Student: A lone tryptophan stands out in this site on ant geranylgeranyl pyrophosphate synthase. How does the minibinder meet it?

The target is MSLNKIAPFYYSMKGDKAEDDKLLEPVNYILQVPGKQIRQKLVQAFNYWLKIPDDKIQTIEEIVEMCHNSSLLIDDIQDNSVLRRSIPVAHSIYGIPAVINTANYIIFITLERAISLQHPAVNGKHFTIIIS

The starting binder is SFGESVDRYLKESDEPIENKKTITKEEMKERMREMIKDIKESEDPDSPEGKSILILLKILQAFFNQ

Structure prediction before any mutation:
């Protein structure tokens, strides 16, 4: 099977799973090549001083990883890339409109997760960087 | 550089607890500001890596004010 599962945190808390599976196919495709986990390491390192509870740390790691993967999809389109990590870019398989839809949907999911942190200083402003 | 700042911080985070005690919370806030500046001044601040680490640092900054 193809067999990598999309991580559970990519699904909308209010969405239809079957529709989400289709929207998320391009991100599932790039997840088959694992990253270096640099963002997770940084979160854990800073947490020595911050003392954020484990459940919120996991949510922060998920948010940042989703933002990263959304940016990878968009960056490949913007740069007219052919390969990413030695496999064809997602938009060469799924088409540019579908990949843009996936990336935008993922940003919406990250906003849901940011709200779930229930920290008044964490808000949608943090994610405007992705658009720029 | 961006990569040098991240590598330096990751190396420090692997230190024994005794060494971490010489770095105060206020010093780590300043190092976080330095990383943000280094990313923004890097050759490719709009890269996926630059953007995602900037988002991370901004979220973590929010927690320093508890």
């Amino acid at each position: 099977m193809s067999l990598n599962k999309i991580a559970p945190f990519y699904y909308s808390m209010k969405g239809d799973k079957a529709e989400d599976d289709k929207l998320l196919e391009p991100v599932n495709y790039i997840l088959q090549v694992p990253g270096k986990q640099i963002r997770q390491k940084l979160v854990q390192a800073f947490n020595y001083w911050l003392k954020i509870p484990d459940d919120k740390i996991q949510t922060i790691e998920e948010i940042v990883e989703m933002c990263h993967n959304s940016s990878l999809l968009i960056d490949d389109i913007q740069d007219n890339s052919v390969l990413r990590r030695s496999i064809p870019v997602a938009h060469s398989i799924y088409g540019i409109p579908a990949v843009i839809n996936t990336a935008n949907y993922i940003i919406f999911i990250t906003l849901e997760r940011a709200i779930s942190l229930q920290h008044p200083a964490v808000n949608g402003k943090h994610f405007t960087i992705i658009i720029s | 550089s961006f990569g040098e700042s991240v590598d330096r911080y990751l190396k420090e985070s692997d230190e024994p607890i005794e060494n971490k005690k010489t770095i105060t919370k206020e010093e780590m806030k300043e190092r976080m500001r330095e990383m943000i500046k280094d990313i923004k001044e890097s050759e490719d601040p709009d890269s996926p890596e630059g953007k995602s680490i900037l988002i991370l640092l901004k979220i973590l900054q929010a927690f320093f004010n508890q």

Tutor: The structures are computed, and every effect described rests on a prediction model's interface score rather than a measurement. That tryptophan, target Trp49, shares a helix with Leu42, Phe46 and Leu50, forming a hydrophobic patch that the binder's helices surround. Binder helix 4 also stretches across the target from His68 to His119. Each trial modifies the best design so far, which we call the reference.

Student: What does K25D/P48F/K51R do?

Tutor: It ranks far lower than the start. Originally, binder Pro48 in helix 4 sits against target Ser71, Leu72 and Asp75, binder Lys51 hydrogen-bonds to the target backbone at Ile130 and Ser132, and binder Lys25 grazes the tryptophan. Phenylalanine may fit poorly in proline's place, but the variant cannot be placed reliably, so the cause is uncertain.

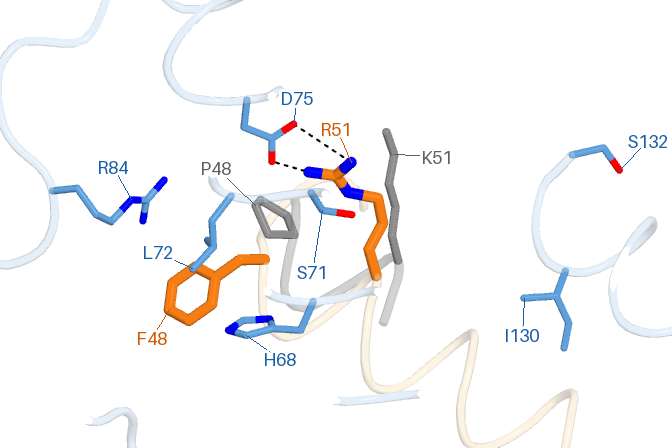
P48F/K51R near target His68, Asp75 and Ser132, with old side chains gray, new ones orange and target residues blue. The close-ups each come from a single predicted structure, whose polar contacts are dashed; the description keeps to bonds found in a majority of the models.

Student: And Y9F/K20N/M28F?

Tutor: Predicted affinity decreases. Both new phenylalanines keep their predecessors' contacts, and binder Phe28 adds target Leu50. In helix 2, however, the short Asn20 hardly reaches target Tyr48 and Trp49, where lysine's long chain rested. That lost packing may contribute.

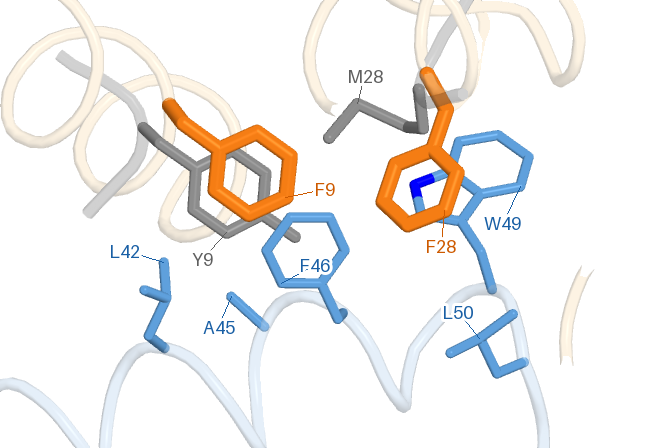
Y9F/M28F beside target Leu42, Phe46 and Trp49.

Student: How about V6Y/M28I/F64Y?

Tutor: It ranks about level, so the reference stays. Binder Tyr6 in helix 1 gains packing against target Ile38 and Leu42. Binder Ile28 trades target Phe46 for Leu50, which binder position 64 still touches as tyrosine. Gains and losses may cancel.

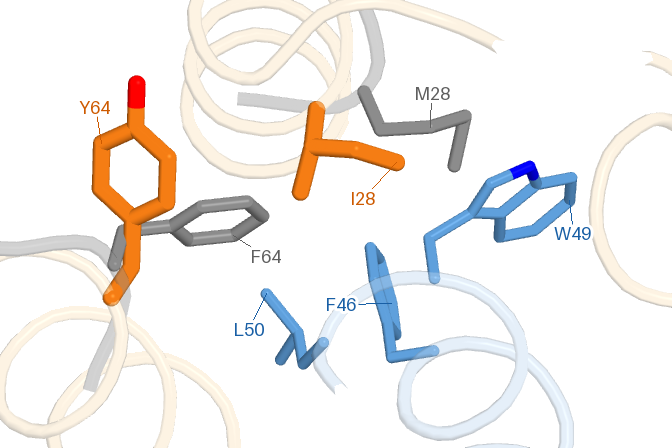
M28I/F64Y beside target Phe46, Trp49 and Leu50.

Student: What happens with Y9M/M28I/L57A?

Tutor: This design is predicted to bind worse. Binder Met9 reaches target Trp49 but leaves Leu42 and Ala45, while binder positions 28 and 57 both lose target Phe46. Thinner cover over that ring is a plausible cost, though no change is tested alone.

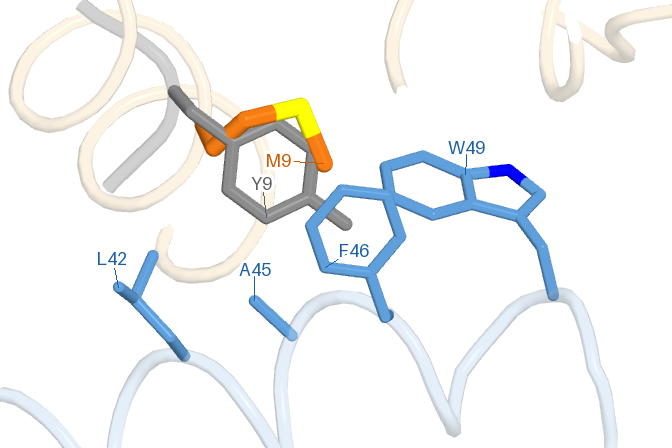
Y9M near target Leu42, Ala45, Phe46 and Trp49.

Student: Where does I53W/I59H land?

Tutor: It scores below the reference. In helix 4, Trp53 extends beyond target Leu42 to Ile38 and Arg39. Binder His59 keeps target Ile60 but exchanges Val122 for His126. A polar ring may suit that greasy spot less well than isoleucine.

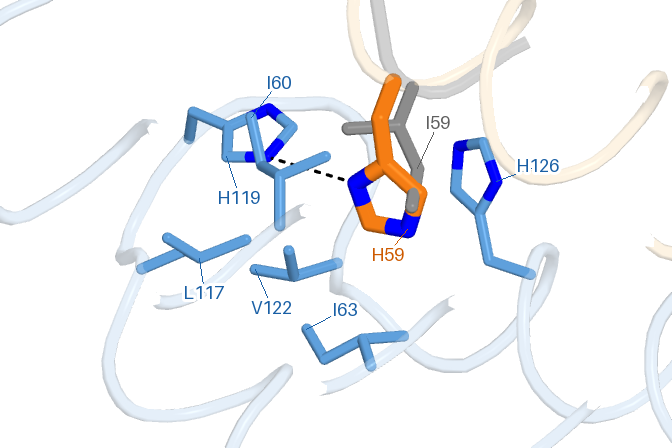
I59H among target Ile60, Val122 and His126.

Student: And L56W/F63Y?

Tutor: Predicted affinity decreases sharply, and no dependable arrangement emerges. In the reference, binder Leu56 nestles among target Arg39, Leu42, Val43 and Val64, while binder Phe63 meets target Ile52, Ile60 and His119. Tryptophan could overcrowd the first site, or tyrosine's hydroxyl could be costly to bury in the second.

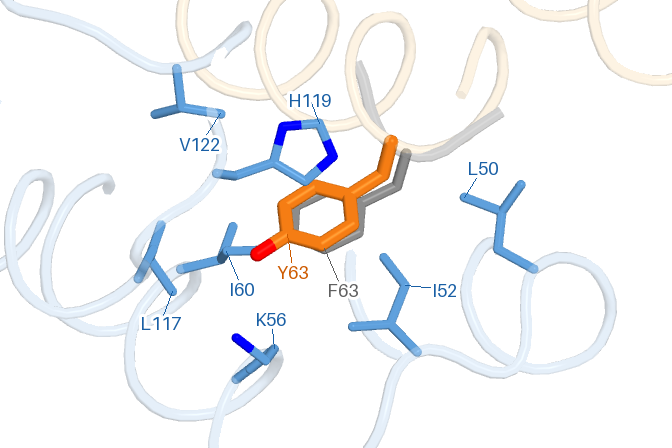
F63Y among target Ile52, Ile60 and His119.

Student: What comes of I23S/I59A?

Tutor: The pair ranks lower. Ser23, in a binder loop, still touches target Trp49 but loses the backbone hydrogen bond to it. Binder Ala59 loses target Val122 and scarcely reaches Ile60. Both changes remove hydrophobic surface, which probably matters.

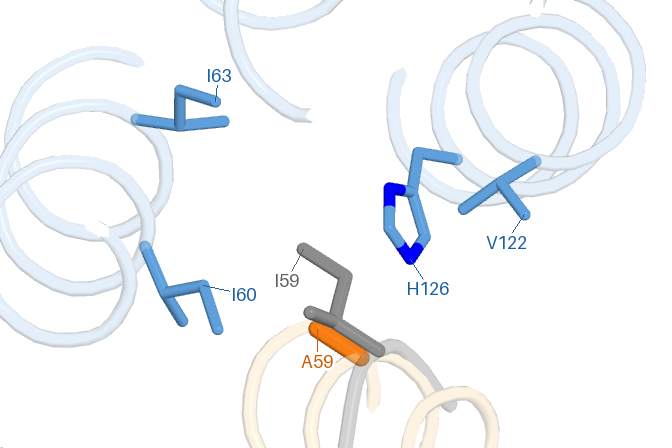
I59A near target Ile60, Ile63 and Val122.

Student: What about K25I/K58M?

Tutor: Predicted affinity is essentially unchanged, and neither change is kept. Binder position 25 only skims target Trp49 with either side chain. Binder Met58 gains packing against target Ile129, but losses elsewhere, including binder Tyr9 against target Phe46, may offset it.

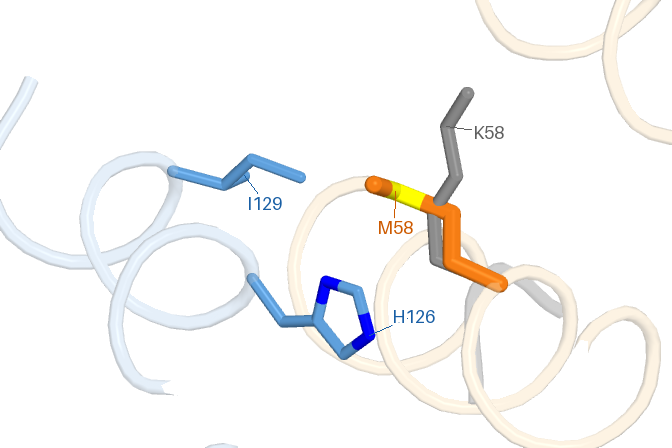
K58M beside target His126 and Ile129.

Student: How does S13T/M28L/L54I fare?

Tutor: It scores about even with the reference, which stands. Binder Thr13 adds target Trp49 and binder Leu28 adds target Leu50, while binder position 54 loses its faint touch on target Ile129. Binder Ile23 also loses its backbone hydrogen bond, suggesting that this bond is dispensable.

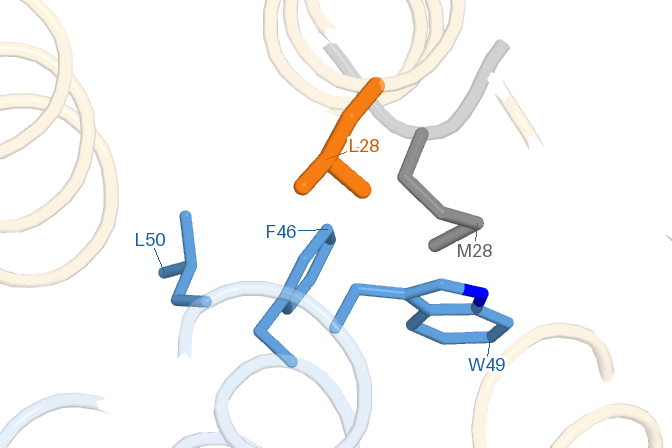
M28L beside target Phe46, Trp49 and Leu50.

Student: And M35F/E49F?

Tutor: That variant is predicted to bind worse. In helix 3, Phe35 keeps target Leu42 but loses Phe46, and binder position 49 leaves target His68 for Ile38. Flexible methionine may fit the patch better than a rigid ring, although either change could be responsible.

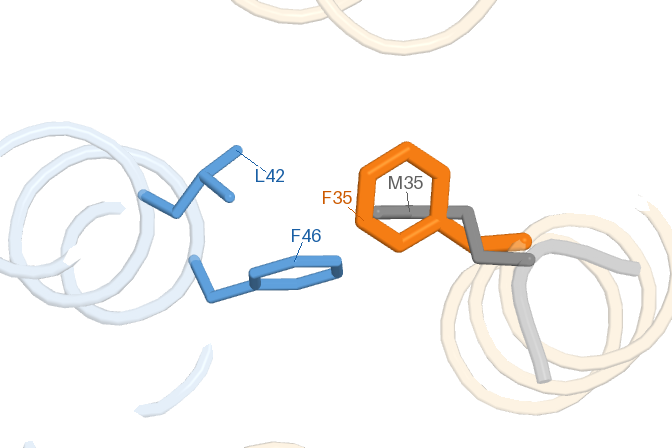
M35F beside target Leu42 and Phe46.

Student: What does K21L/L60N give?

Tutor: It scores far below the reference, with no trustworthy binding geometry. Beforehand, binder Lys21 merely brushes target Tyr48, whereas binder Leu60 lies against target Phe46 and Leu50. The likelier culprit is asparagine, whose amide would lack hydrogen-bond partners between those side chains.

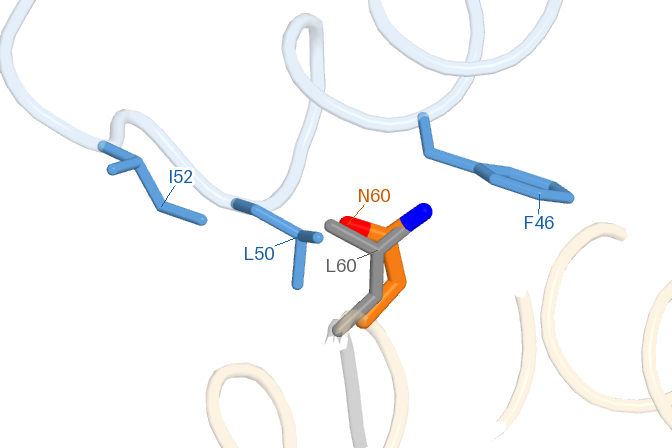
L60N near target Phe46, Leu50 and Ile52.

Student: How about P48I/F63L?

Tutor: It ranks far lower. Both new side chains keep the old neighbors, but binder position 48 loses its backbone hydrogen bond to target His68, and other helix 4 residues lose target Cys67 and Val122. Proline's rigidity or phenylalanine's broad ring may help seat this helix, though the contacts hardly explain so large a drop.

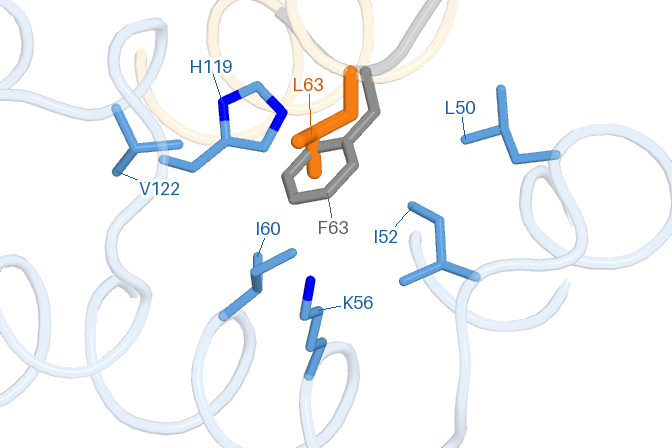
F63L among target Ile52, Ile60 and His119.

Student: What happens with Y9M/I23L/I55L?

Tutor: Predicted affinity increases, and this becomes the reference. Binder Met9 keeps tyrosine's contacts with target Leu42, Ala45 and Phe46 and adds Trp49. Binder Leu23 still rests on that tryptophan, while the backbone hydrogen bond passes to binder Lys21. Binder Leu55 retains target Cys67 and Ile130, exchanging Phe127 and Ile129 for His126. A better hydrophobic fit is plausible, but Y9M also appeared in a losing trial, so the credit belongs to the combination.

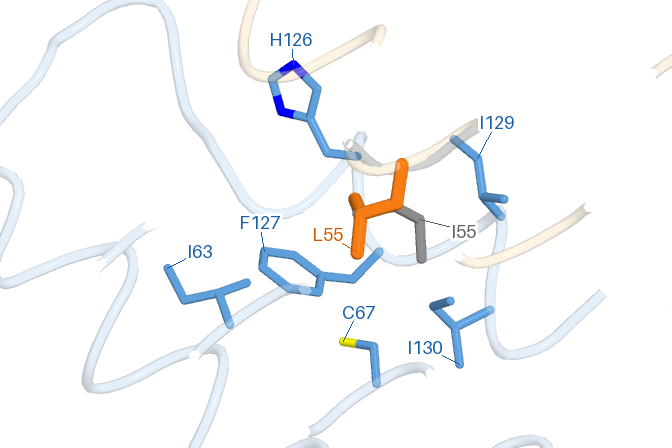
I55L among target Cys67, His126 and Ile130.

Student: And I17V/S52W?

Tutor: It scores below the new reference. Binder position 17 stays at the fringe of target Tyr48. Binder Trp52 spreads over target Ile38, Arg39, Leu42 and Val64, but serine's hydrogen bond to target His68 disappears, as does the one from binder Pro48. Extra packing apparently cannot replace those polar contacts.

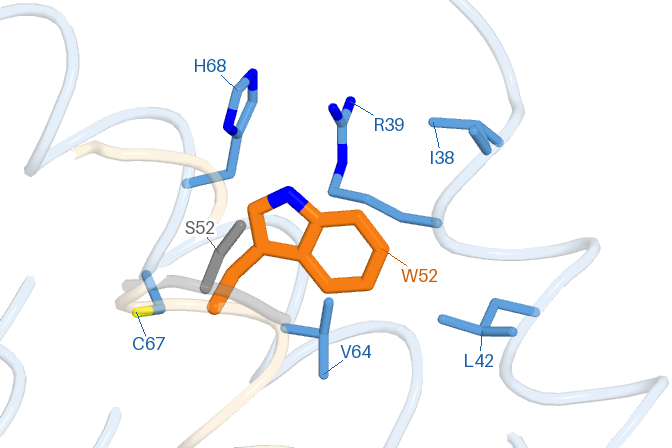
S52W near target Arg39, Val64 and His68.

Student: Where does L23E/D46N land?

Tutor: It ranks lower. Both changes lie in binder loops. Glu23 largely gives up leucine's packing against target Trp49, and the previously detached position 46 only grazes target Asp75. A carboxylate is probably a poor partner for the tryptophan's ring face.

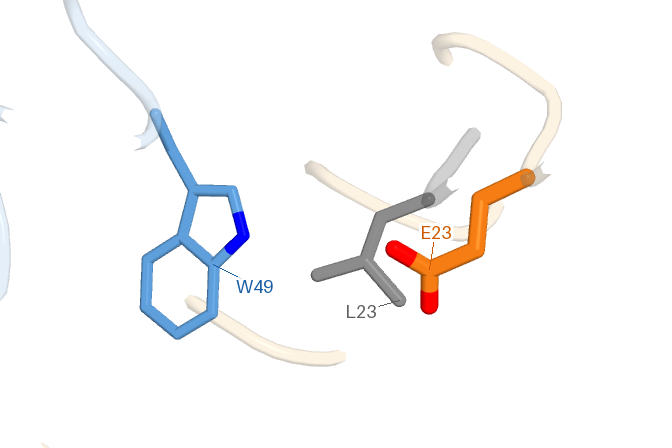
L23E beside target Trp49, with the old binder laid onto the new pose.

Student: What about G3F/M32N?

Tutor: This design is predicted to bind better and becomes the reference. Binder position 3 in helix 1 has no stable target contact before or after, and Asn32 in helix 3 touches target Phe46 as methionine did. Elsewhere, binder Leu56 regains target Leu42, and the backbone bond to target Trp49 returns to binder position 23. These contacts do not clearly explain the gain.

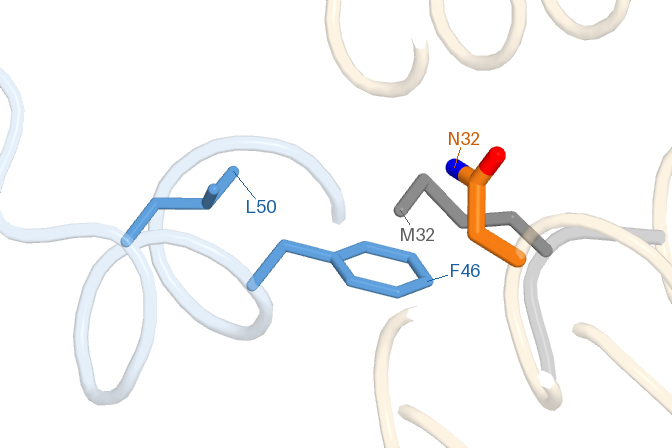
M32N beside target Phe46 and Leu50.

Student: Which design is best overall?

Tutor: That one, carrying G3F/Y9M/I23L/M32N/I55L. It ranks far higher than the start, and its interface is confidently predicted.

Its sequence is SFFESVDRMLKESDEPIENKKTLTKEEMKERNREMIKDIKESEDPDSPEGKSILLLLKILQAFFNQ

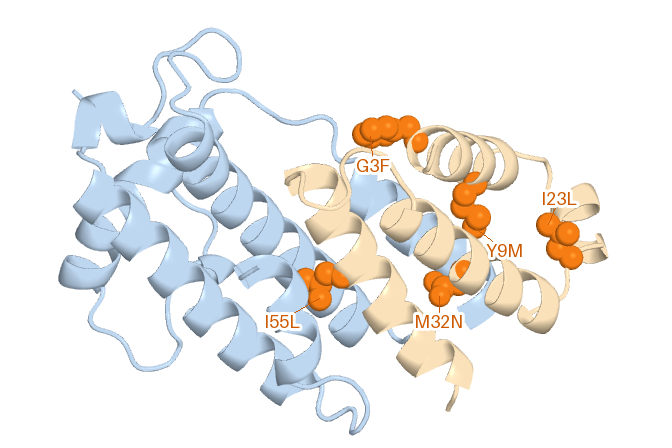
The final complex, with the target pale blue, the binder pale orange and side chains differing from the start as orange spheres.

Student: So what does this target want from a binder?

Tutor: The predictions favor hydrophobic cover over target Leu42, Phe46, Trp49 and Leu50, supplied by binder methionines 9, 28 and 35 and leucines 23, 57 and 60. Along binder helix 4, they favor medium aliphatic side chains at 55, 56 and 59, phenylalanine at 63, and hydrogen bonds from Pro48's backbone and Ser52 to target His68. Binder Lys51 adds bonds to the target backbone.

Because the changes come in groups, advice on single positions is inference. It points away from bulky rings at binder positions 35, 48, 52 and 56, from polar replacements at 23, 59 and 60, from alanine at 57 or 59, and from replacing Pro48 or Phe63.